The starting design is a nanobody modelled against the tRNA lysidine(34) synthetase TilS from Clostridium. The target sequence may cover just one domain of the enzyme.

Target: IEALINKDKLDKYSFDYNNCKVHFEVIKDKNNIEFSNNVLIKYFDYDNIKEGLVIRKRKNGDKITPLGMKGNKKLKDIFIDLKVPVELRDQIPILCFDDEIAWIVGYKVSDKFKITNETEKIIKITFTRKE

Starting nanobody: QVQLVESGGGLVQAGDSLRLACAASGIDIEYFVMGWFRQAPGKEREYIARIESDGITKYYADSVKGRYTISRDNAKNTAYLQMNSLKPEDTANYYCAAGHPILATSSSSSWYYWGQGTQVTVSS

A model of the two together, with the target as the first chain:
Amino acid sequence: IEALINKDKLDKYSFDYNNCKVHFEVIKDKNNIEFSNNVLIKYFDYDNIKEGLVIRKRKNGDKITPLGMKGNKKLKDIFIDLKVPVELRDQIPILCFDDEIAWIVGYKVSDKFKITNETEKIIKITFTRKE
Amino acid sequence: QVQLVESGGGLVQAGDSLRLACAASGIDIEYFVMGWFRQAPGKEREYIARIESDGITKYYADSVKGRYTISRDNAKNTAYLQMNSLKPEDTANYYCAAGHPILATSSSSSWYYWGQGTQVTVSS
């Protein structure tokens, strides 16, 4: 299931995606954040989002600039490197801002939406399994 | 080749403790949820526990909650199961598994990589 959510609607918004609940929180005071090490909780530069976000399955030709890297890497190559079985790859949520992949959920985040010294607002995104 | 190798099983008496280890090769467990299942003779494989790649978020089956502790050491590429206050009904072949961080659940069919198992026998 593919869902488009406008930037203005994200704060404290929640919805179901497959067997997961997804929650968004916009944090306006970055100086008081305690960042989680949970692989299902990630933080991005809210100010760098122009229109909104989409959560979808992978598409042919998908690529990401992984955090700390300059160049693009194909999602296919990332899944091969991580030993993700082919039959499970379509189930991995791909989170996008403005037609750009921001997060391969559970695995990689994009360098393009990382928090910087110029960031004023942060979006915290949490995936929770429904069990 | 991906390989999960369990160790630490054996014969113990009721009330004893055992610690199982699962050494992984061919994958980096940092990118996987790790889990333990068991199978007693004549029974279906039973979910025991899983631990997220963060090493903190843990889930347990009701049958072992409070007695078993799952842990992991990503630097050693190894997951562990500490089993305390063992009972004869805990006798089973114990299997390590690795799965995707968002997909792996209490269902054995949601896990992709499996070990060969290590036998735990608890005598009365």

Residues are numbered sequentially along each chain, not by an antibody scheme. The nanobody makes most of its contacts through CDR3, where H100, P101, I102 and L103 lie across a largely hydrophobic surface that includes the target's L40, L88, I92, Y107 and F127. Further along that loop, Y112 and Y113 meet the target's P85 and K83. CDR1 leans on the target's L82, K83 and Y107, while CDR2 supplies salt bridges, from R50 to the target's E131 and from E52 to its R129.

All structures and binding outcomes here are computed rather than measured. Each mutant changes a nanobody residue and is compared with the incumbent, the best design so far.

## S53D

What does an acidic side chain do at position 53 of CDR2? The predicted effect of S53D is negative. The serine only grazes the target's V39, and the aspartate mutant yields no reliable pose. A charge beside a valine may be unwelcome, but without a trustworthy structure that is a guess.

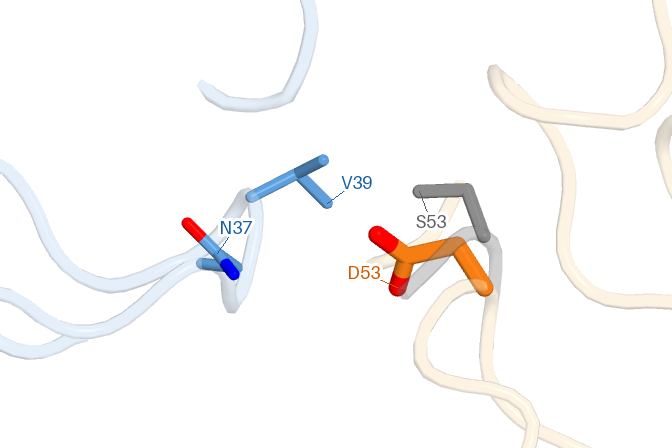
S53D near the target's N37 and V39, with the old side chain in gray, the new one in orange and target residues in blue. These views use one predicted model apiece and draw its polar contacts as dashes; the description keeps to bonds found in a majority of the models.

## G99N

What happens when a CDR3 glycine gains a side chain? G99N has a strongly positive predicted effect, and this mutant becomes the incumbent.

The glycine has no consistent contact, and the asparagine merely brushes the target's L88. The larger changes lie further along the loop: T105 now rests against the target's R129 and S106 makes a backbone hydrogen bond to E131, although P101 leaves the target's Y107. Glycine is unusually flexible, so replacing it may settle CDR3 into a shape that suits the target.

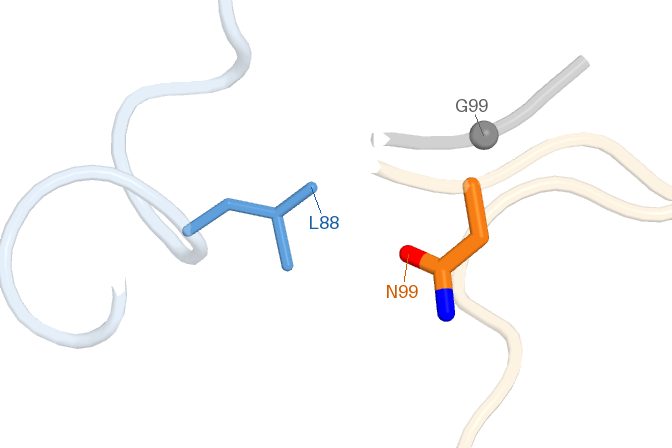
G99N beside the target's L88.

## D28N

How does the design respond to losing a charge in CDR1? For D28N, the predicted effect is negative. The aspartate sits at the fringe of the target's K83, and the asparagine only skims L82 and K83. Opposite charges attract even without close contact, so the neutral amide may give up a useful pull toward the lysine.

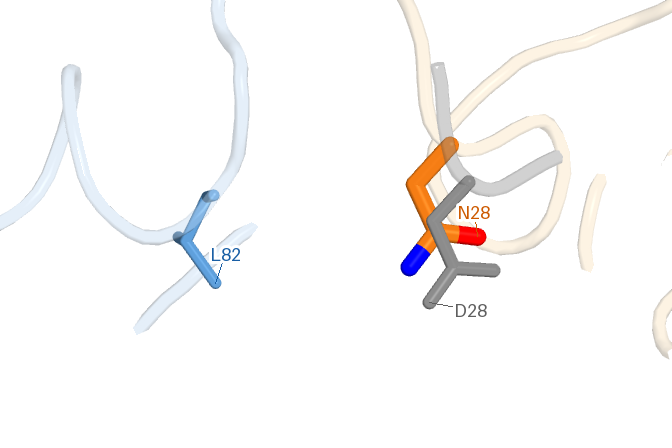
D28N next to the target's L82.

## I102Y

What if CDR3 carries a tyrosine at position 102? I102Y has a strongly negative predicted effect.

The isoleucine nestles against the target's C20, L40 and F127. Tyrosine keeps C20 and F127, reaches P93 and hydrogen-bonds to the backbone of the target's Y17, but loses L40. Elsewhere, the nanobody's D28 gains a salt bridge to K83 while T105 comes off R129. This hydrophobic patch seems to suit a compact, branched side chain better than a long ring with a polar tip.

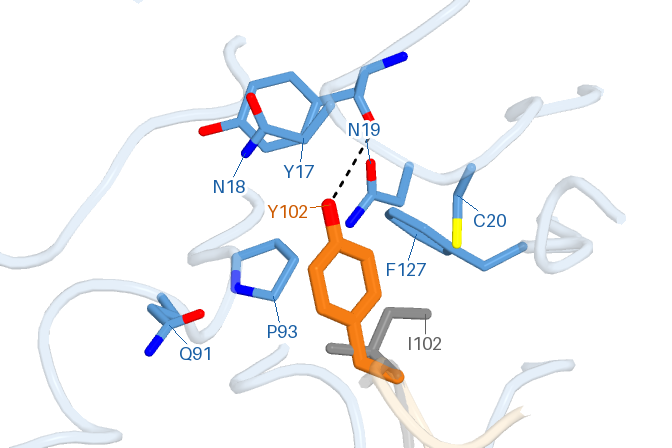
I102Y among the target's Y17, C20, P93 and F127.

## S53A

And if position 53 loses its hydroxyl? The predicted effect of S53A is negative. Alanine sits more closely against the target's V39 than serine does, and the nanobody's D28 pairs with K83. Both look helpful, so the contacts do not explain this result.

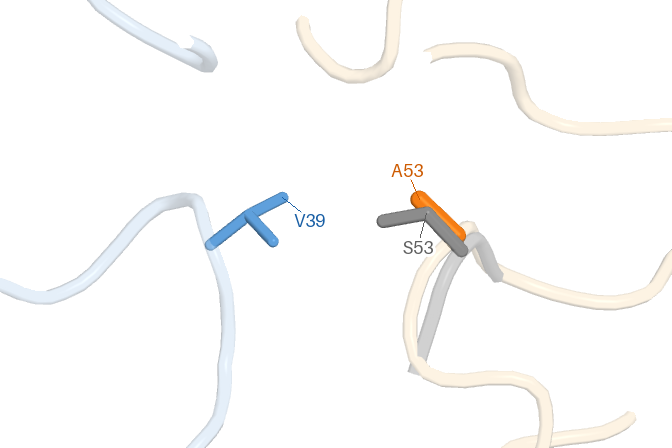
S53A beside the target's V39.

## P101G

How does CDR3 fare with glycine in place of its proline? With P101G, the predicted effect is negative.

The proline ring lies against the target's V39 and L40. Glycine keeps the backbone hydrogen bond to R129 but has nothing to pack with, and T105 loses R129 too. The nanobody gains contacts from Y31 to the target's K108 and from D54 to N38, apparently too little in return. Proline probably provides both hydrophobic surface and stiffness.

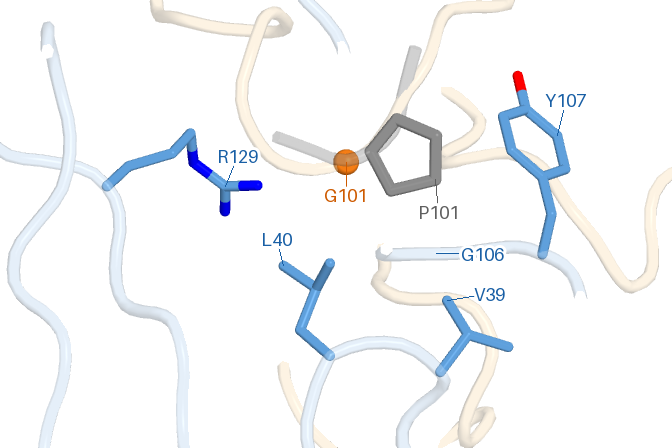
P101G with the target's V39, L40, G106, Y107 and R129.

## A104G

What difference does one methyl group make in CDR3? A104G has a negative predicted effect. Alanine and glycine both make a backbone hydrogen bond to the target's R129, but the neighbours suffer: P101 slips off L40 and T105 off R129. The alanine may help hold the loop in shape.

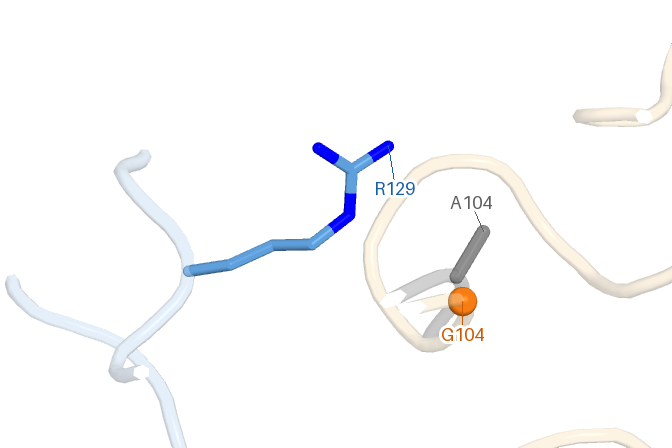
A104G alongside the target's R129.

## S53H

What about a ring at position 53? The predicted effect is negative for S53H. Histidine presses on the target's V39, where serine makes only glancing contact. Alanine closes the same gap and also falls behind, so contact with V39 is evidently not enough. Why serine is preferred remains unclear.

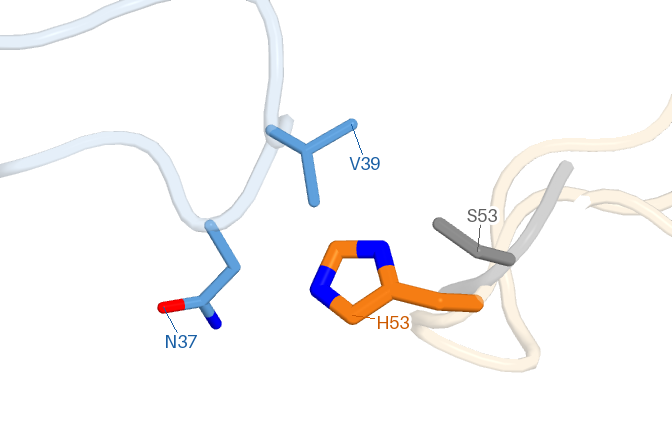
S53H near the target's N37 and V39.

## Y112F

What follows from removing a tyrosine hydroxyl late in CDR3? Y112F is predicted to have a negative effect. The tyrosine lies against the target's P85, E87 and L88 and hydrogen-bonds to E87. Phenylalanine stays on E87 and L88 and trades P85 for Q91, but cannot make that bond. The hydroxyl probably helps anchor the ring on this short helix.

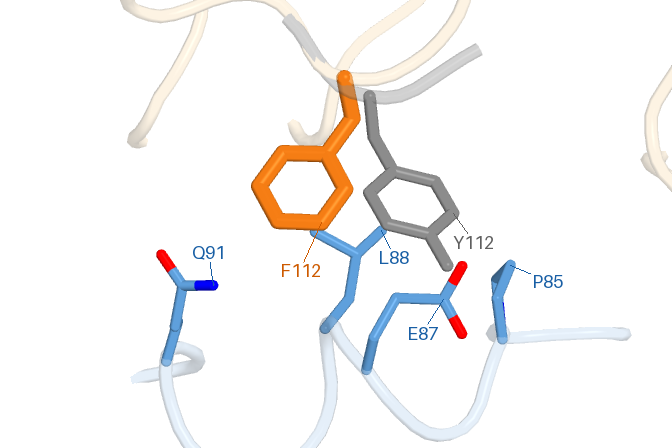
Y112F against the target's P85, E87, L88 and Q91.

## R50W

What does an uncharged aromatic do at position 50 of CDR2? The predicted effect of R50W is negative.

The arginine forms a salt bridge with the target's E131 but sits close to the like-charged R129. Tryptophan removes both attraction and repulsion, hardly reaching either residue. CDR3 changes too: P101 swaps L40 for Y107, T105 leaves R129, and S106 loses its backbone bond to E131. The salt bridge appears to be worth the awkward neighbour.

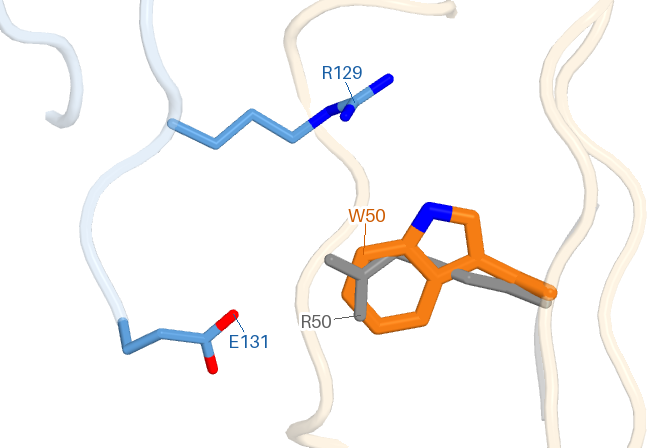
R50W facing the target's R129 and E131.

## H100F

What comes of exchanging one ring for another in CDR3? H100F has a positive predicted effect and joins G99N in the new incumbent.

The histidine contacts the target's I92 and Y107 and hydrogen-bonds to the backbone of V105. Phenylalanine settles instead against K83, V84, P85 and L88. P101 regains the target's Y107, while Y31 loses it, and Y112 and Y113 give up packing on E87 and P85, respectively. A nonpolar ring plausibly suits the valine, proline and leucine well enough to outweigh these losses.

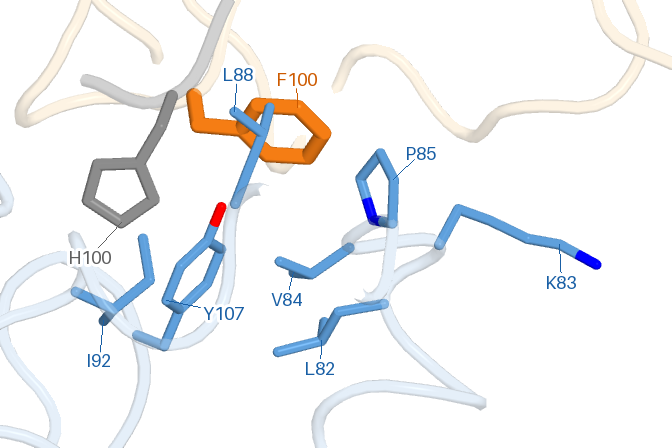
H100F with the target's K83, V84, P85, L88, I92 and Y107.

## A104V

How does a branched side chain behave at position 104? For A104V, the predicted effect is negative.

Valine rests on the target's R129 but loses alanine's backbone hydrogen bond to it. Although I102 picks up the target's V105, P101 loses G106, T105 loses R129 and S106 loses a hydrogen bond to E131. Glycine also disturbs the neighbours, which suggests that alanine is about the size this loop shape needs.

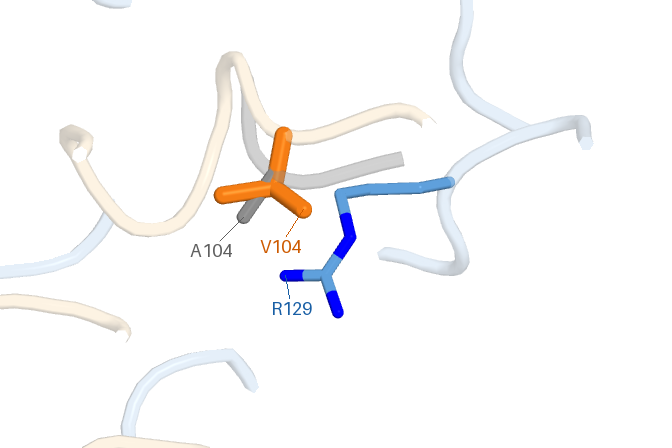
A104V alongside the target's R129.

## L103F

What does an aromatic ring do at position 103 of CDR3? The predicted effect of L103F is neutral, so the incumbent keeps its leucine. Both side chains lie on the target's L88 and Q91. Phenylalanine also reaches I92, but the neighbouring I102 loses L40, and the gain and loss may simply cancel.

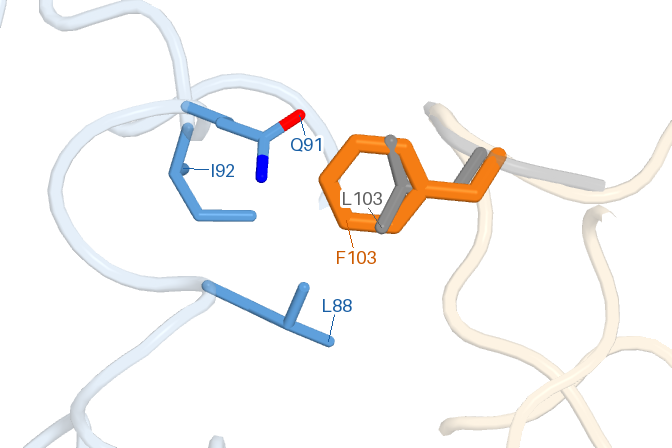
L103F against the target's L88, Q91 and I92.

## F100L

What if position 100 is aliphatic? F100L leaves predicted binding about the same and is not carried forward.

Leucine keeps the target's V84 and L88 and exchanges K83 and P85 for I92 and Y107. Around it, Y31 gains a backbone hydrogen bond to Y107, and Y112 and Y113 recover their packing on E87 and P85, while I27 and Y113 let go of K83. Hydrophobic character seems to matter more here than the ring itself.

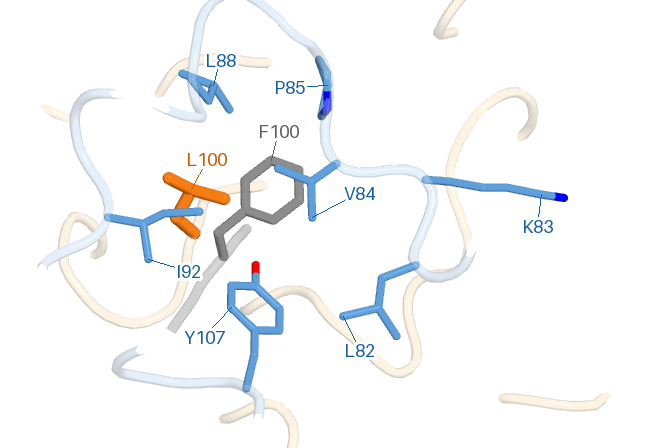
F100L with the target's K83, V84, P85, L88, I92 and Y107.

## Y112L

How does position 112 fare with leucine? The predicted effect of Y112L is strongly negative.

Leucine still touches the target's P85 and L88, but tyrosine's hydrogen bond to E87 is gone, and the nanobody's F100 shifts from K83 to I92. Phenylalanine lost the same bond at a smaller cost, though in an earlier incumbent. Together, these mutations suggest that both the ring and the hydroxyl contribute.

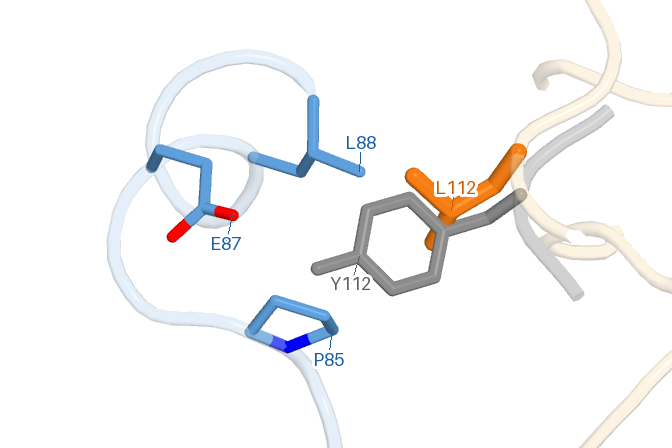
Y112L near the target's P85, E87 and L88.

## R50E

What happens when the charge at position 50 is reversed? R50E has a strongly negative predicted effect.

Glutamate forms a salt bridge with the target's R129 and gives up arginine's bridge to E131. Meanwhile, P101 loses its backbone hydrogen bond to R129, and I27 and F100 come off K83. The nanobody's E52 already pairs with R129, so a second acid may add little while repelling E131. As with tryptophan, losing the E131 bridge goes with disruption in CDR3.

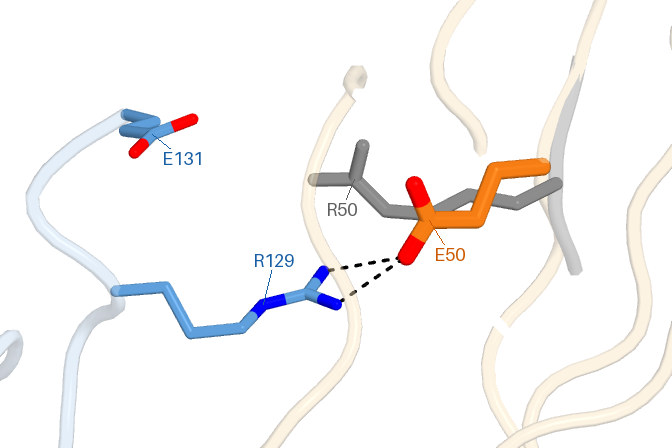
R50E facing the target's R129 and E131.

## E52D

What does a shorter acid do at position 52 of CDR2? The predicted effect of E52D is negative. Both residues form a salt bridge with the target's R129, so the contacts offer no clear explanation. Glutamate's extra reach may allow better geometry.

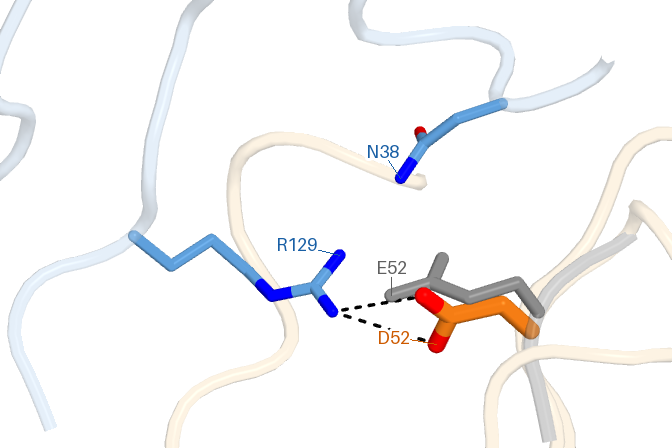
E52D near the target's N38 and R129.

## What the target favors

The best design combines G99N and H100F. Its predicted binding is far better than that of the starting nanobody, though confidence in the modelled interface is only moderate.

Final nanobody: QVQLVESGGGLVQAGDSLRLACAASGIDIEYFVMGWFRQAPGKEREYIARIESDGITKYYADSVKGRYTISRDNAKNTAYLQMNSLKPEDTANYYCAANFPILATSSSSSWYYWGQGTQVTVSS

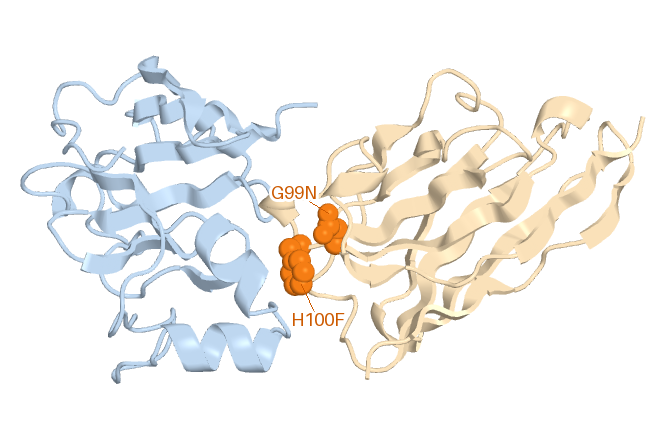
The final complex, with the target in pale blue, the nanobody in pale orange and the side chains that differ from the start as orange spheres.

The predictions favor a well-shaped CDR3 with a hydrophobic core. Phenylalanine or leucine at position 100 covers the target's V84 and L88, P101 lies on V39 and L40, and I102 fits against C20, L40 and F127. Position 103 accepts leucine or phenylalanine. Asparagine at 99 and alanine at 104 appear to support the loop's shape, and glycine fares worse at 99, 101 and 104.

Around that core, the models prefer specific polar partners: R50 for the target's E131, E52 for R129, Y112 for E87, and probably D28 near K83. Serine remains the best residue tried at 53. The predictions argue most strongly against tyrosine at 102, leucine at 112 and reversing the charge at 50, and they caution that a new contact is often no improvement when it displaces those already there.